The target is a secretion system C-terminal sorting domain-containing protein from unclassified Ignavibacteria.

Target sequence: MWIAAVLSVTTDVEDNINEIPSDYVLYQNYPNPFNPSTKIRYSIPQAAKVSIALYNVLGIKVASLVETEQPVGNYEIVLNGNNLASGVYFVRMNAGNYSVTKKIVLMK

Starting minibinder sequence: DEEQEEIAEPLFDDPVYVEFMVNIIVFHVAREYGVSLAGKKAKMRRKGRRAIRLYRRLRRAERRGPAAGRRAARRLEAFLA

Structure prediction before any mutation:
């Protein structure tokens, strides 16, 4: 039972506890453009294996940001672009049958 | 050549990536070959995977020389006709 409580408390869950998600959503990152860090928020309406990856303009994966099973909830991660060149990137989320991509801009 | 396409295959069906690439293709072809493909954007979106593959072949051909680039650009143009 305490495992469920830990899951509900450990991140930004308190900020999102009043909005239990009904849909998978990948939100636009903030800030955008970013330098060198940005926050990526997403929502999971039911437990799923979540994959969030970063791609460059050639469509090559340059980072895996999330690759894990996650329960229902609202989530936030930080993308640190210190080791990336300035430019356009694509954040792609896959979870169940949901697949969405957001264009993001790193401006160092 | 085929290795680059395989690496990028999952994204070639992605509508956000396709829209980005459609705009890149229109810009590049207009700038380098004086040909407007702005009127073909809808077809490029529908045939995004093939259009992006042909564009990557165009960019590879340009590294070999201007004549190869022009031939590959004509192939892309013909595909969109």
């Amino acid at each position: 039972m305490w495992i469920a409580a830990v899951l509900s408390v450990t991140t930004d869950v308190e900020d999102n506890i009043n909005e239990i998600p009904s849909d998978y959503v990948l939100y636009q990152n903030y800030p955008n453009p970013f330098n060198p860090s940005t926050k990526i928020r997403y929502s999971i309406p039911q437990a799923a294996k979540v994959s969030i990856a970063l791609y460059n303009v050639l469509g090559i994966k340059v980072a895996s940001l999330v690759e894990t099973e996650q329960p229902v909830g609202n989530y936030e991660i930080v993308l640190n672009g210190n080791n990336l060149a300035s430019g356009v990137y694509f954040v792609r989320m896959n979870a169940g049958n949901y697949s969405v991509t957001k264009k993001i801009v790193l401006m160092k | 050549d085929e290795e680059q396409e395989e690496i990028a295959e999952p994204l070639f069906d992605d509508p956000v990536y396709v829209e980005f690439m459609v705009n890149i293709i229109v810009f590049h072809v207009a700038r380098e070959y004086g040909v407007s493909l702005a009127g073909k954007k809808a077809k490029m979106r529908r045939k995004g995977r093939r259009a992006i593959r042909l564009y990557r072949r165009l960019r590879r051909a340009e590294r070999r020389g201007p004549a190869a680039g022009r031939r590959a650009a004509r192939r892309l143009e013909a595909f969109l006709a």

Every structure and binding outcome here is a computed prediction, and nothing was measured.

Problem: Should we expect Y17M, in the binder's first helix, to boost binding?

Solution: No, expect a steep decline. Y17 hydrogen-bonds to the backbone of target V57 and rests against V57, G59 and F90. With methionine, the binder cannot be placed reliably, probably for want of the ring and its hydroxyl. The starting design remains the baseline.

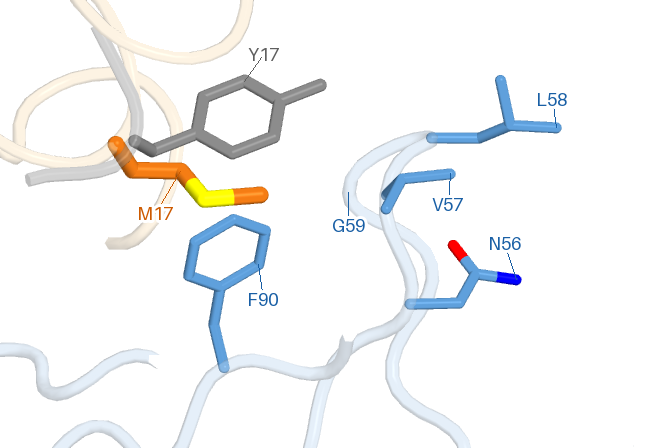
Y17M near target V57, G59 and F90, with the old side chain gray, the new one orange and target residues blue. In every panel, a dashed line is a polar contact in that particular model; the text goes by what most predictions agree on, which may be fewer bonds.

Problem: Would L11M/F20Y tighten or loosen the predicted grip?

Solution: Tighten it, making this variant the baseline. In the binder's opening loop, L11 touches target Y55 and G59, while the longer, flexible methionine also reaches F90 and R92. In the first helix, Y20 keeps phenylalanine's contacts with target V57, V88 and F90. The extra reach may help, but neither change is tested alone.

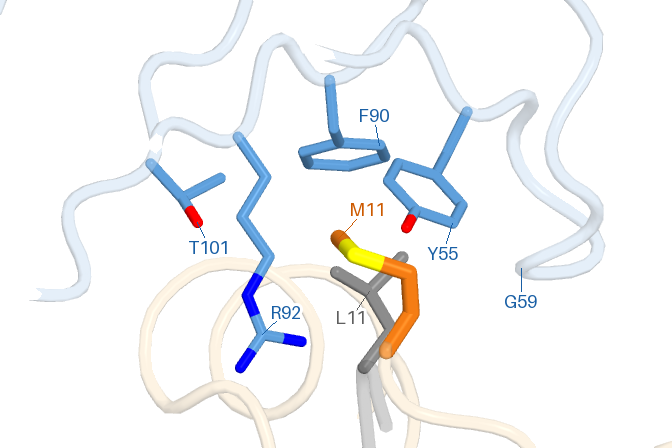
L11M beside target Y55, G59, F90 and R92.

Problem: Is the Y20A variant predicted to bind more or less avidly than the baseline?

Solution: Far less avidly. Alanine keeps target F90 but loses V57 and V88, and the binder shifts. Its M21 meets target V57, but its P10, M11 and V16 each lose a contact. The large ring seems to seat the helix on this hydrophobic patch.

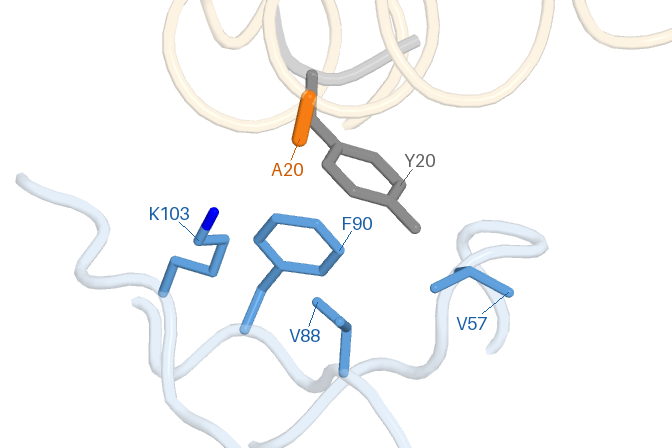
Y20A with target V57, V88 and F90.

Problem: Does D14Q/M21I strengthen or weaken the modelled grip?

Solution: It weakens it greatly. The binder's loop residue D14 forms a salt bridge with target R92 and a hydrogen bond with T101. Neutral glutamine hydrogen-bonds to target S99 and T101, while the salt bridge passes to binder D13. Binder position 21 only grazes target V57 either way. Losing the charge at 14 may be costly, though M21I could contribute.

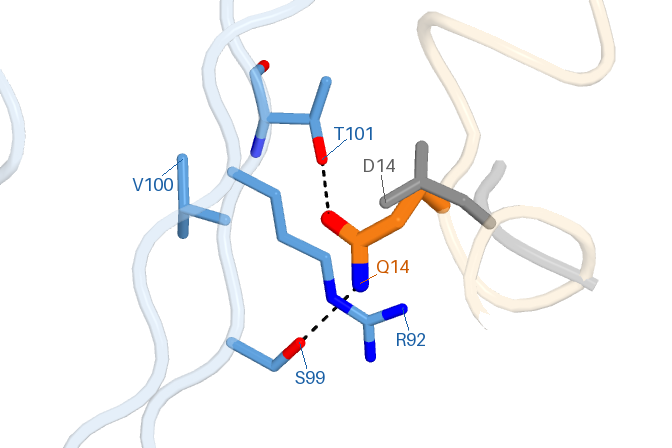
D14Q near target R92, S99 and T101.

Problem: Which is predicted to bind more tightly, the R56H variant or the baseline?

Solution: The variant, which becomes the baseline. In the binder's third helix, R56 lies against target L58 and hydrogen-bonds to its backbone. Histidine keeps only the packing, and binder Y20 gains a contact with target K103. A compact ring may suit the leucine better than a long, charged chain.

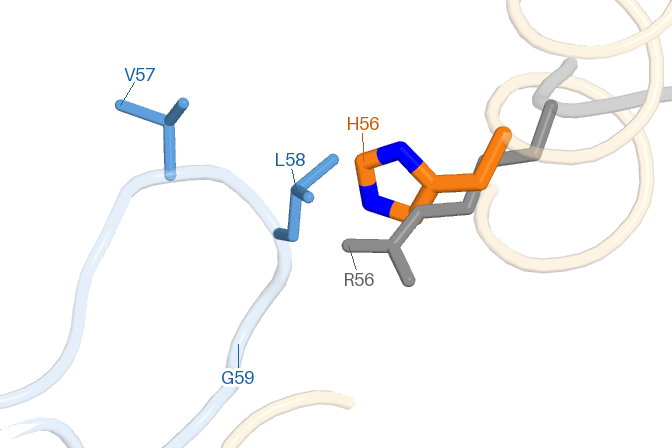
R56H beside target V57, L58 and G59.

Problem: How does V16F fare in the predictions?

Solution: Much worse. V16, in the binder's first helix, nestles against target F90 and T101. Phenylalanine adds target K103, and binder D13 pairs with target R92, but binder D14 and Y20 stop packing against target T101 and V57, respectively. The bulky ring probably pushes its neighbors out of place.

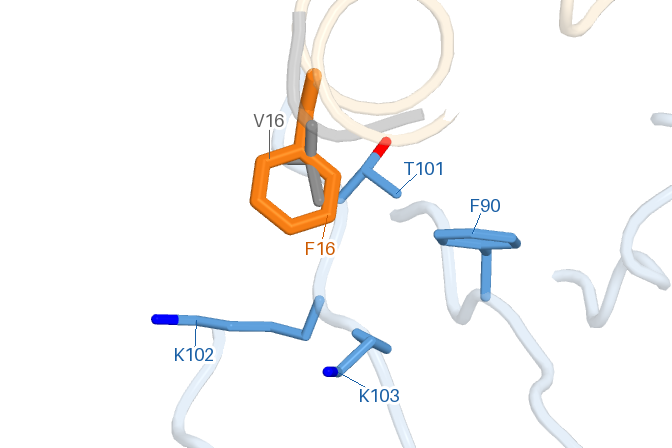
V16F among target F90, T101 and K103.

Problem: Should we expect M11N/M21F to improve binding?

Solution: No, expect a sharp drop, with no dependable bound arrangement. Short, polar asparagine seems a poor substitute for methionine against target Y55, G59, F90 and R92. Yet phenylalanine also adds bulk where binder M21 only brushes target V57, so either change could be responsible.

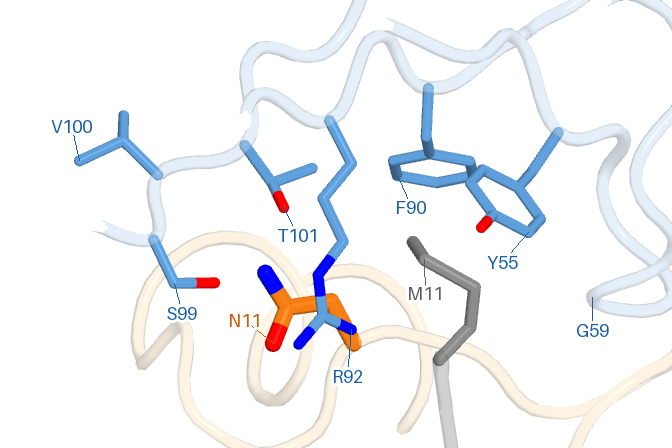
M11N laid onto the baseline's pose, near target Y55, G59, F90 and R92.

Problem: Would P10Y tighten or loosen the computed hold?

Solution: Loosen it. The backbone of binder P10 hydrogen-bonds to target R92. Tyrosine gives that up, bonding to target Y55 and leaning on Y55 and R92, while binder A8 gains contacts with target Y55 and G59. Proline's rigidity may shape the loop in a way these additions cannot replace.

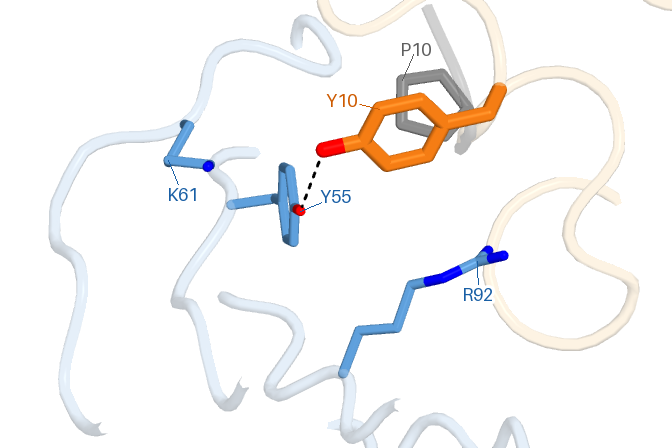
P10Y beside target Y55 and R92.

Problem: Is the Y17E variant expected to bind more or less avidly?

Solution: Much less avidly, and its position on the target is uncertain. In the baseline, Y17 hydrogen-bonds to the backbone of both target V57 and G59. Glutamate cannot donate such a bond in its charged form, and it would bring that charge to a largely nonpolar site beside target F90.

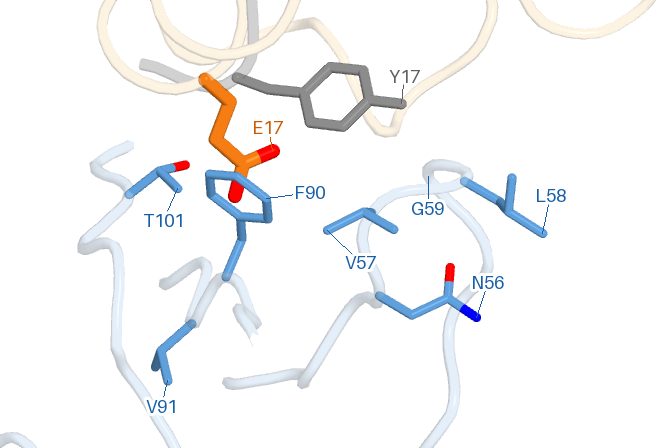
Y17E laid onto the baseline's pose, near target V57, G59 and F90.

Problem: Does G48S strengthen or weaken the predicted grip?

Solution: It strengthens it, and the change is kept. Neither residue at this position in the binder's third helix makes lasting contact with the target, and binder Y20 loses its touch on target K103. The contacts do not explain the gain, though serine may steady the helix more than glycine does.

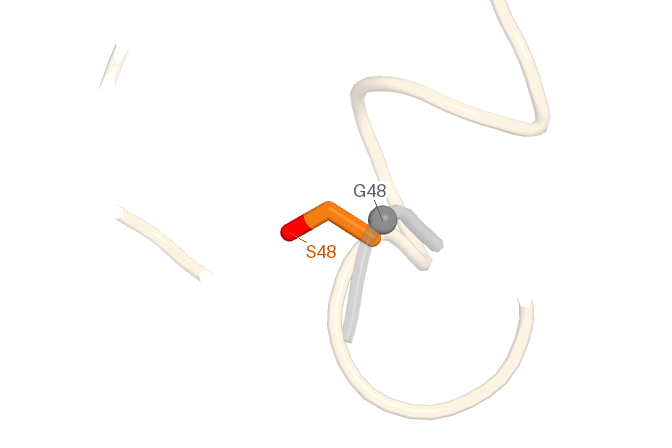
G48S, with no target residue close enough to be drawn.

Problem: Which binds more tightly in the models, the H56N variant or the baseline?

Solution: The baseline. Histidine rests on target L58, whereas the smaller asparagine scarcely reaches it. The ring probably offers the leucine a better surface.

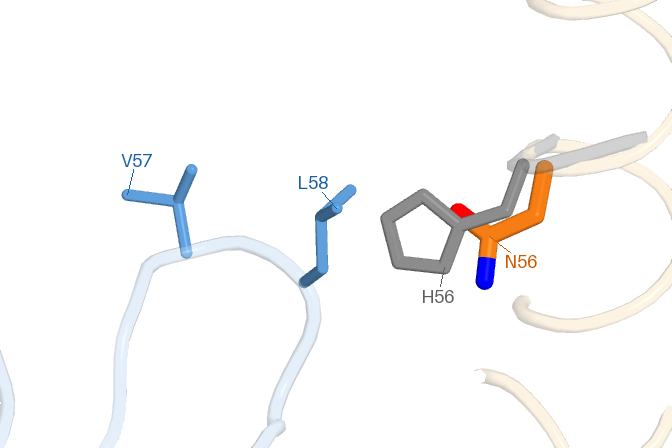
H56N near target V57 and L58.

Problem: How is V16A predicted to fare?

Solution: Worse. Alanine still touches target T101 but loses F90. Together with V16F, this suggests a pocket sized for valine, which alanine underfills and phenylalanine crowds.

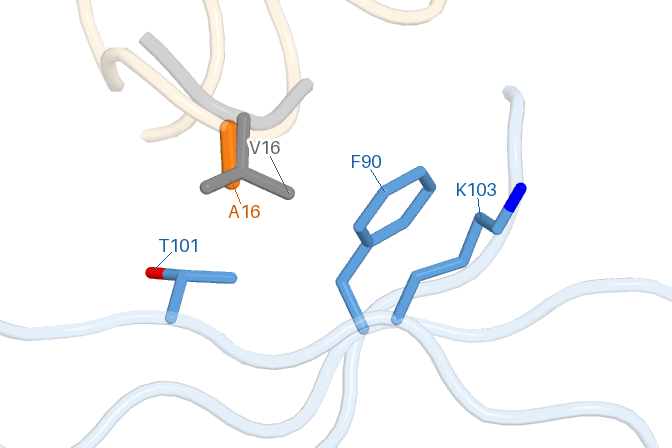
V16A with target F90, T101 and K103.

Problem: Should we expect V16I/Y17Q to boost binding?

Solution: No, expect a large decline, with no convincing docked structure. Isoleucine enlarges the side chain facing target F90 and T101, while glutamine removes the ring facing V57, G59 and F90. Earlier variants cast suspicion on position 17, but this pair cannot separate the effects.

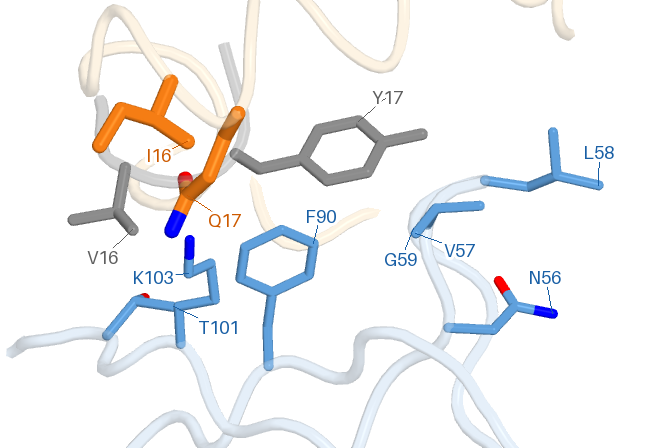
V16I/Y17Q near target V57, G59, F90 and T101.

Problem: Would Y17Q alone tighten or loosen the modelled grip?

Solution: Loosen it greatly, again leaving the binder without a reliable placement. This change is enough to account for the previous result, so the effect of V16I stays unknown. Glutamine can donate hydrogen bonds, but it apparently lacks the reach and flat surface that tyrosine offers target V57, G59 and F90.

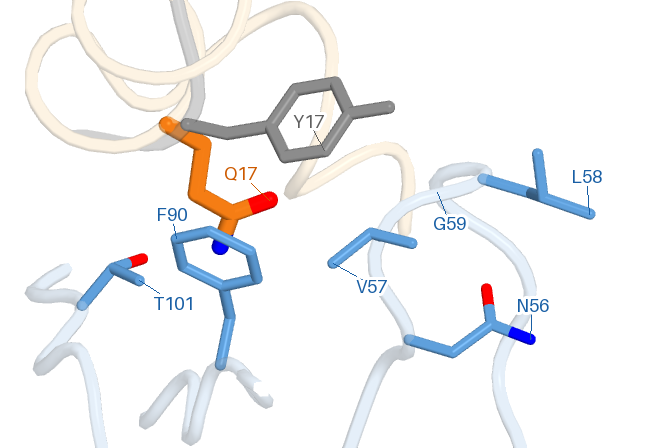
Y17Q laid onto the baseline's pose, near target V57, G59 and F90.

Problem: Is the P10I/F12I variant predicted to bind more or less avidly?

Solution: Far less avidly. I10 keeps the backbone bond to target R92 and adds packing there, so that bond alone is not enough. Binder position 12 loses its faint contact with target L58 and G59, and binder Y17 loses its bond to the G59 backbone. The pair may reshape the loop.

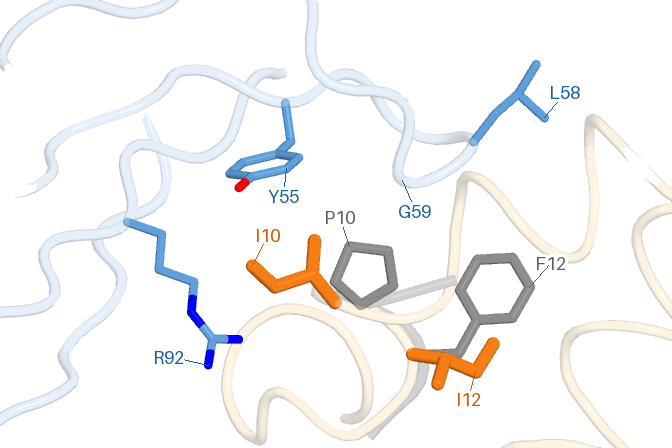
P10I/F12I near target Y55, L58, G59 and R92.

Problem: Does P10M/M11L strengthen or weaken the computed hold?

Solution: It weakens it severely. M10 lies against target R92 without the backbone bond, and L11 keeps only Y55 of methionine's partners, losing G59 and F90. Both changes plausibly loosen the loop, in unknown shares.

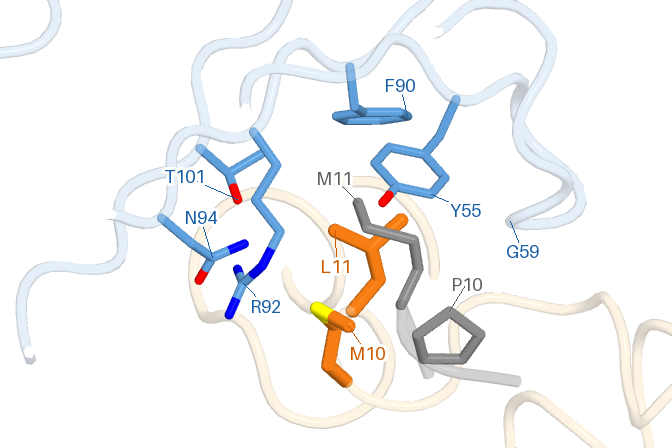
P10M/M11L near target Y55, G59, F90 and R92.

Problem: Which is expected to bind more tightly, the M11L/H56R variant or the baseline?

Solution: The baseline, by a wide margin. Both changes restore starting residues. R56 regains its bond to the backbone of target L58, and binder A8 bonds to target G59. However, L11 misses target F90, and binder P10 loses its bond to target R92. The result fits the earlier gains, without showing which reversal costs more.

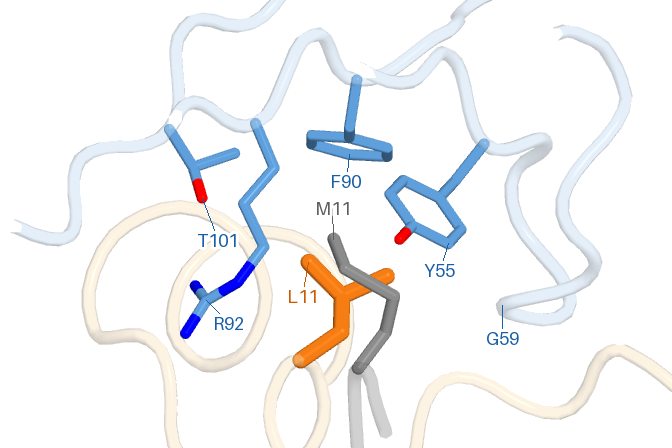
M11L beside target Y55, G59, F90 and R92.

The best design carries L11M/F20Y/R56H/G48S. It is predicted to bind far better than the starting design, with a confidently modelled interface.

Final sequence: DEEQEEIAEPMFDDPVYVEYMVNIIVFHVAREYGVSLAGKKAKMRRKSRRAIRLYHRLRRAERRGPAAGRRAARRLEAFLA

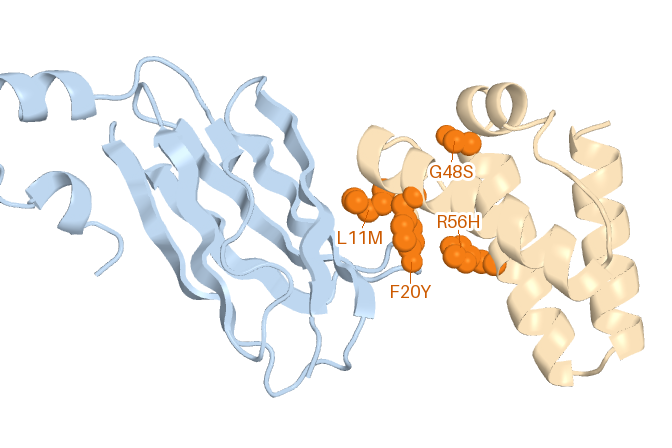
The final complex, with the target pale blue, the binder pale orange and side chains that differ from the start as orange spheres.

The predictions favor a binder that covers the target's hydrophobic strand residues Y55, V88 and F90 and its V57 to G59 loop. Binder Y17 appears central, combining ring packing with hydrogen bonds to that loop's backbone. Position 20 favors a large aromatic side chain, 16 a valine-sized one, and 56 a histidine against target L58. Serine is preferred to glycine at 48, away from the interface.

In the binder's loop, the models favor P10 and an acidic D14 facing target R92, and a flexible, hydrophobic M11 reaching F90, although the evidence for 11 and 14 comes only from paired changes. They argue against replacing Y17, shrinking Y20, overfilling or underfilling position 16, and trading P10 for extra side-chain contacts.